Substitutions in a minibinder against a Rhodococcus HNH motif protein

Our target was an HNH endonuclease signature motif containing protein from Rhodococcus.

Target sequence: GVPLDCGKEARTATVPQRRALAVRDGGCAFPGCGTPSGWCDAHHIVHWGDGGPTDLDNLVLLCGHHHRTMHHTEWRVEIGADRKTVFYPPMSIDPYQQPIGGNSPPTAA

Starting minibinder sequence: QPYENYDEETVEIVEEMYEKYEEEEYDEEFSRLVEEAWERLSESSPYQREKYDYLREQYENGELSLEEVAEDLYYMFENNYYYAQ

Modelled complex:
Amino acid sequence: GVPLDCGKEARTATVPQRRALAVRDGGCAFPGCGTPSGWCDAHHIVHWGDGGPTDLDNLVLLCGHHHRTMHHTEWRVEIGADRKTVFYPPMSIDPYQQPIGGNSPPTAA
Amino acid sequence: QPYENYDEETVEIVEEMYEKYEEEEYDEEFSRLVEEAWERLSESSPYQREKYDYLREQYENGELSLEEVAEDLYYMFENNYYYAQ
């Protein structure tokens, strides 16, 4: 650990990672939101402090509002096998917790 | 640009603010740390000035509490912080 800290894996998403997130998510990934990507930041699905890696399979773009939602409610998010985000509502909203596809730009041909 | 090189004092202030936030210690020292972190981060991040201006507007309009501001400041900080190695 140095002022350079520690020599550990970078916590912050790199510029290429942020660009890839913008392509994948198009903006805030939370269903129905769509806040533009320039107003969003990368959210770790598994918290970095809990060992969550800084890579595209553990990052999702969220605006400040939905970042707080994910932190303070029982909403969950995953990256599916097709590399698209999937959100699970708390049981208080949907007792069956049926998955909801996250926002993404239309798939290019 | 998404990356900023914050000076060590700014990093210390932001980290101390967030430690109090996580411990839910919202005393006068917490308020001081939030205000100072806010000022330092906005001055250090000219490419993101609009985001900091919007955060200020939300706070002044009563849409965010001071602890929510702290959470948002830290979210923005961790996304723009670059550790030199």

All the structures and binding outcomes here were computed, and none was measured.

We began with K51R, in the binder's third helix, where lysine rested against the target's W39 and formed a salt bridge with its D41. Judged against the starting design, this variant's predicted hold was far firmer. Arginine kept both contacts and added a hydrogen bond to the W39 backbone, probably because its broad guanidinium group can serve several partners. The binder's Y83 also settled against target R11. We carried K51R forward.

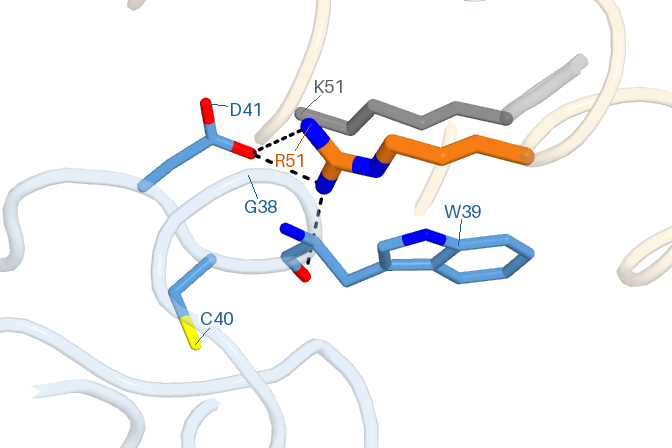
K51R beside target W39 and D41, with the old side chain gray, the new one orange and target residues blue. Each close-up shows one of several predicted models, with close polar atoms joined by dashes; the text counts only contacts that most of the models share.

Next came Y75W, in the binder's fourth helix. Tyrosine lay against target D41, H43, G64 and H67 and hydrogen-bonded to the backbones of D41 and L62. The substitution impaired predicted binding. Tryptophan covered a similar patch but made neither bond, suggesting that a larger ring could not replace a well-placed hydroxyl.

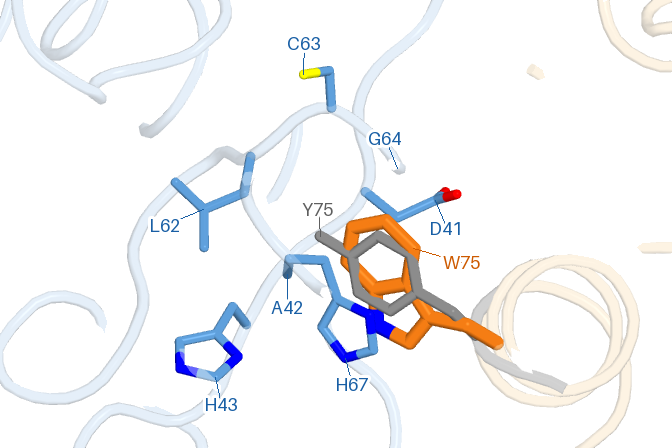
Y75W among target D41, L62, C63, G64 and H67.

Y75N exchanged that same backbone-bonding tyrosine for a small amide. The binder was now predicted to bind less readily. Asparagine touched and hydrogen-bonded to target H67 alone, and was presumably too short to reach the backbone at D41 and L62.

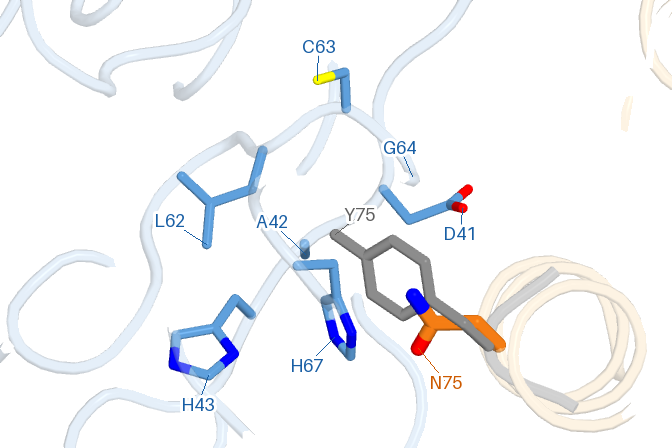
Y75N with target D41, L62 and H67.

Y83L took us to the binder's C-terminal loop, where tyrosine leaned on target R11. The prediction placed this variant below the best design so far. Leucine only grazed target T12. An aromatic face can pair favorably with arginine, and losing that pairing may have been the cost.

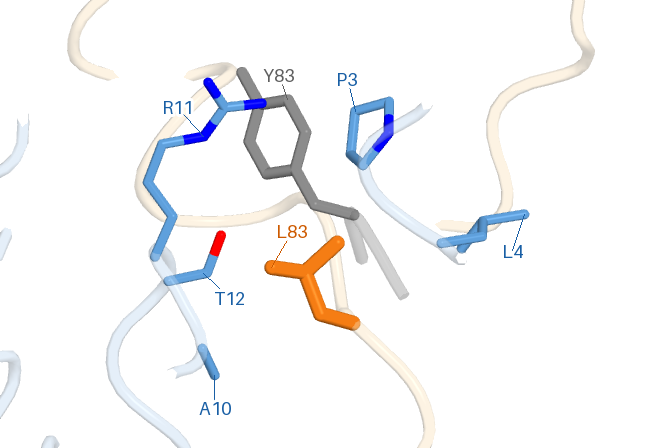
Y83L near target R11 and T12.

N79D altered a fourth-helix asparagine that touched target D41 and A42, bonded to the A42 backbone, and made a backbone-mediated hydrogen bond with target R18. With N79D, modelled binding weakened sharply. Aspartate gained a salt bridge to R18 but sat close to the negative D41, and the binder shifted, losing its Y75 bond to the D41 backbone. Repulsion probably outweighed the new attraction.

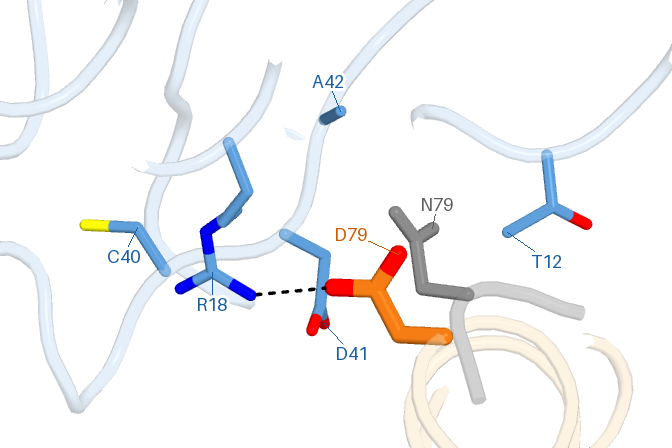
N79D with target R18, D41 and A42.

Still working from K51R alone, we came to A84P, in the binder's C-terminal loop, where alanine only brushed target E9. Against the best design so far, the predicted hold was firmer. Proline had no lasting target contact, although binder E71 gained a hydrogen bond to target H71. Local contacts did not explain the gain; perhaps proline stiffened the loop. We carried A84P forward alongside K51R.

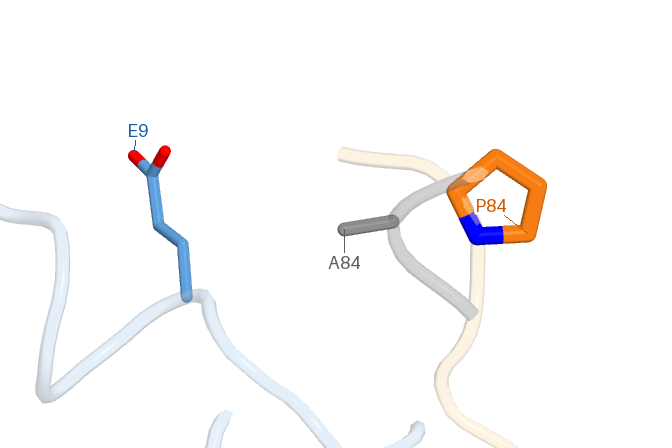
A84P with target E9.

Y75G removed the binder side chain that lay against target H43, G64 and H67 and bonded to the D41 and L62 backbones. It greatly impaired computed binding. Glycine scarcely reached D41, and losing both ring and hydroxyl likely left a gap. Glycine may also have destabilized the helix.

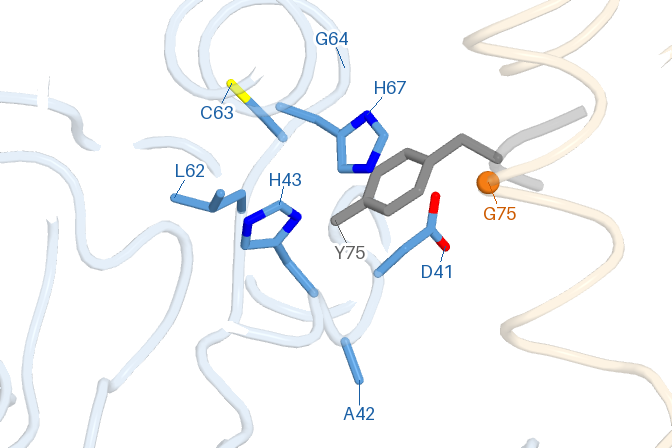
Y75G among target D41, H43, L62 and H67.

Y75F removed only the hydroxyl, the tyrosine's link to the target backbone. This binder was expected to bind less readily. Phenylalanine still nestled against target D41, H43 and H67, and touched A42, but both hydrogen bonds were gone. That suggested the hydroxyl had value beyond the ring's packing.

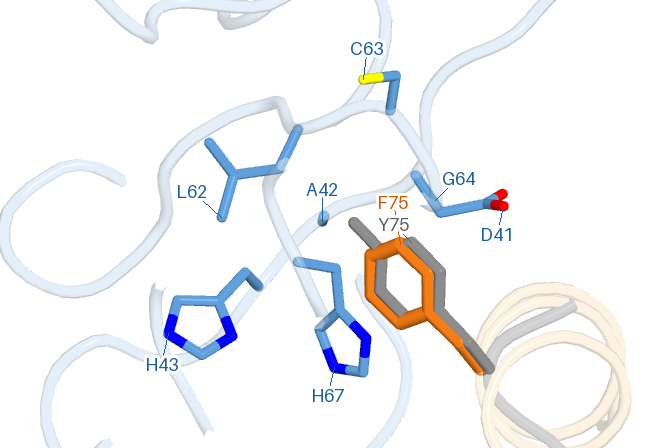
Y75F with target D41, A42, H43 and H67.

E71D shortened a glutamate in the binder's fourth helix that lay along target R68 and H72 and hydrogen-bonded to H71 and H72. The prediction put it far below the best design so far. Aspartate kept those bonds, added one to target H67 and touched H71, but no longer packed against R68 or H72. Glutamate's reach apparently mattered more than an extra hydrogen bond.

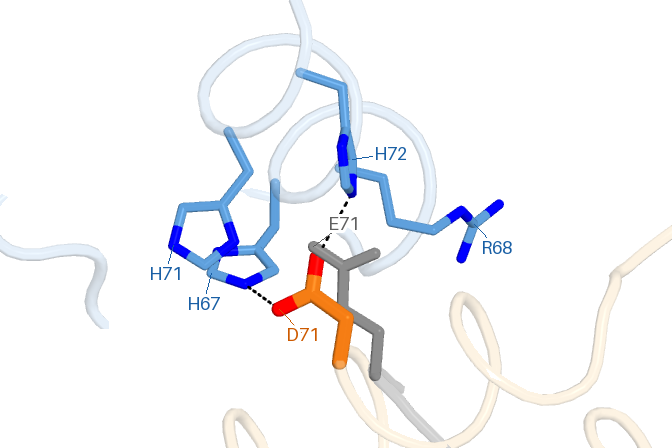
E71D beside target H67, R68, H71 and H72.

Y21L lay in the binder's first helix, where tyrosine hydrogen-bonded to target H72. With this substitution, predicted binding weakened greatly. Leucine found no stable target partner, while binder E71 lost its bond to target H71 and binder Y75 lost hold of target D41. The long, polar tyrosine may therefore have helped seat the fourth helix as well.

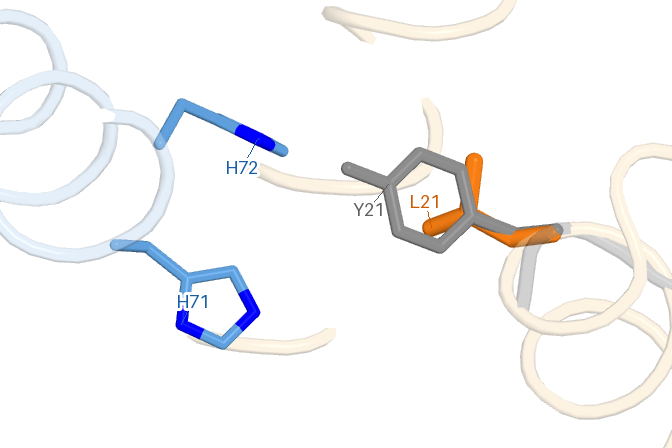
Y21L with target H71 and H72.

N79L put a similarly sized hydrophobic side chain in place of the binder asparagine that met target R18, D41 and A42. The predicted hold was far looser than that of the best design so far. The complex could not be modelled reliably, so we had no new contacts to read. Plausibly, leucine suited this polar site poorly because its side chain cannot hydrogen-bond.

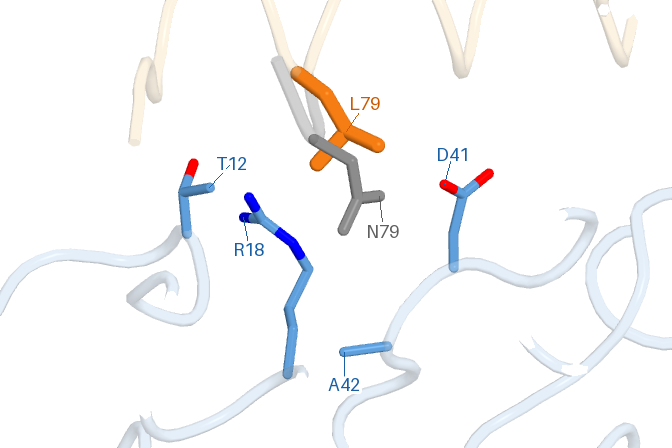
N79L with target R18, D41 and A42.

Y74Q changed a tyrosine in the binder's fourth helix that only skimmed target R11. It severely impaired modelled binding. Glutamine made no persistent target contact, and binder Y3 and Y81 lost contacts with target T12, as did binder Y83 with R11. The ring may have been supporting those loops from within the binder.

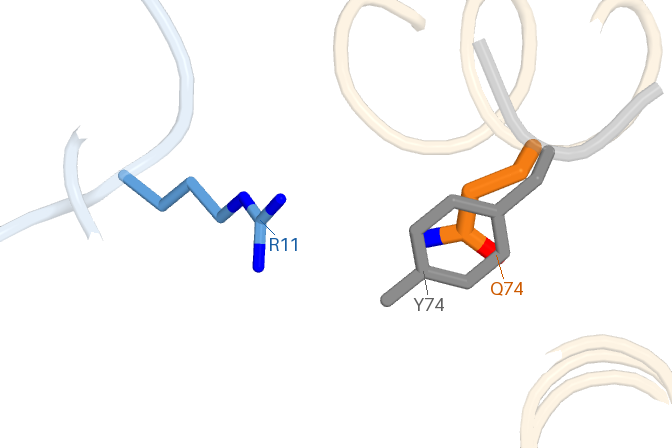
Y74Q near target R11.

Y83L then came up again, replacing the binder's loop tyrosine against target R11, this time with P84 next door. The binder was predicted to bind much less readily. Leucine held no target residue steadily, and binder N79 lost its bond with target R18. Again, the missing aromatic contact was a likely cause.

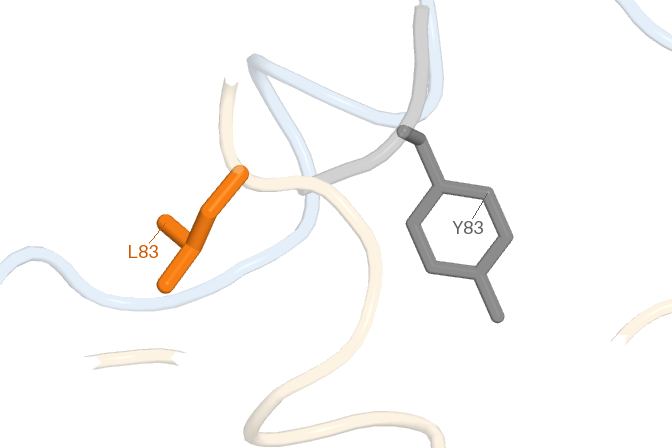
Y83L, with the old binder overlaid on the new pose and no target residue near enough to draw.

E50F, in the binder's third helix, replaced a glutamate resting on target W39. The calculation placed it below the best design so far. Phenylalanine rested on W39 too, so the contacts did not explain the loss. Offering tryptophan an aromatic neighbor was no guarantee of a gain.

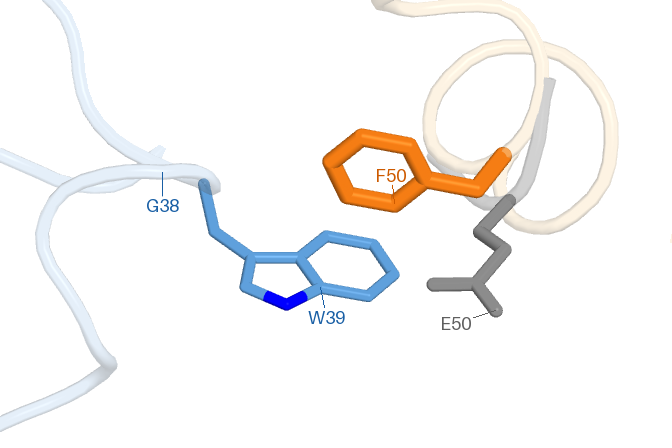
E50F beside target G38 and W39.

N79Q lengthened the binder amide that engaged target R18, D41 and A42. With N79Q, computed binding weakened greatly. Glutamine reproduced those contacts, but binder Y75 lost target D41, and binder E71 lost its bond to target H71. Making room for the extra methylene probably disturbed the fit farther along the helix.

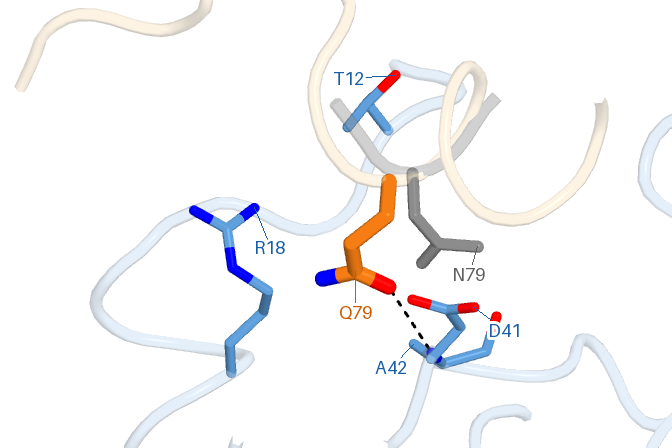
N79Q with target R18, D41 and A42.

Y83Q put a flexible polar side chain where the binder's loop tyrosine met target R11. Compared with the best design so far, its predicted hold was much looser. Glutamine kept no regular contact with the target. As with leucine, this pointed to the ring's role against arginine.

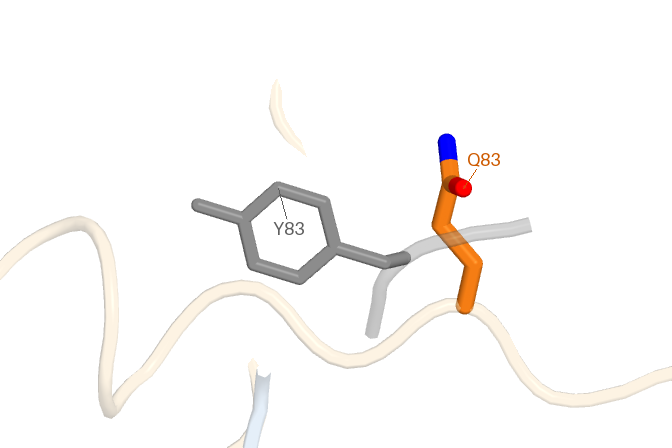
Y83Q, with the old binder superimposed on the new pose and no target residue close enough to show.

Y75H offered a smaller, polar ring in place of the binder tyrosine bonded to the target's D41 and L62 backbones. It strongly impaired predicted binding. Histidine touched target D41 and H67 and hydrogen-bonded to H67, but seemed too short to make the backbone bonds. The contacts did not explain why it cost more than asparagine had in the earlier design.

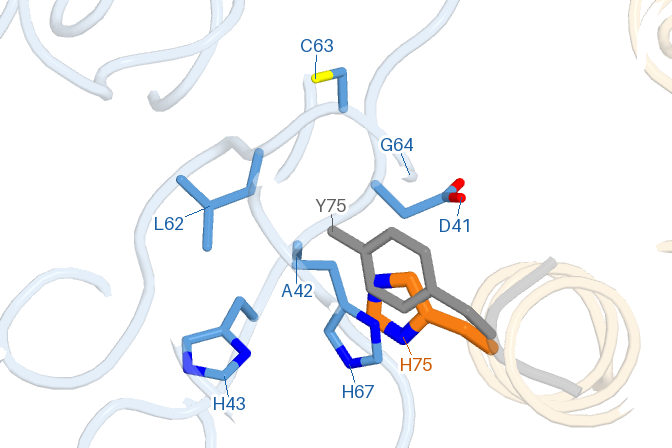
Y75H among target D41, L62 and H67.

The best design overall thus carried K51R and A84P. Its interface was modelled with confidence, and it was predicted to bind far better than the starting design.

Final sequence: QPYENYDEETVEIVEEMYEKYEEEEYDEEFSRLVEEAWERLSESSPYQRERYDYLREQYENGELSLEEVAEDLYYMFENNYYYPQ

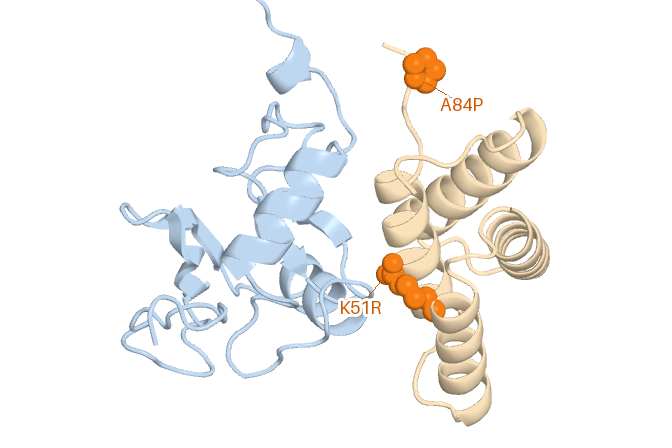
The final complex, with the target pale blue, the binder pale orange and the K51R and A84P side chains as orange spheres.

So what did this target want from a binder? Along the binder's fourth helix, the predictions favored polar side chains of just the right reach: tyrosine at 75 for the target's D41 and L62 backbones, asparagine at 79 for its A42 backbone, and glutamate at 71 for its R68, H71 and H72. Around that core, they favored arginine at binder position 51 against target W39 and D41, tyrosine at 21 for target H72, and tyrosine at 83 against target R11. They also preferred the binder's Y74 and P84, perhaps as loop supports. Binder Y54 on target W39, and the salt bridges from binder D72 and E78 to target R68 and R11, were present but untested.

The predictions argued against an acidic, hydrophobic or longer side chain at binder position 79, a shorter acid at 71, phenylalanine at 50, and every replacement tried for the tyrosines, even one that removed only a hydroxyl.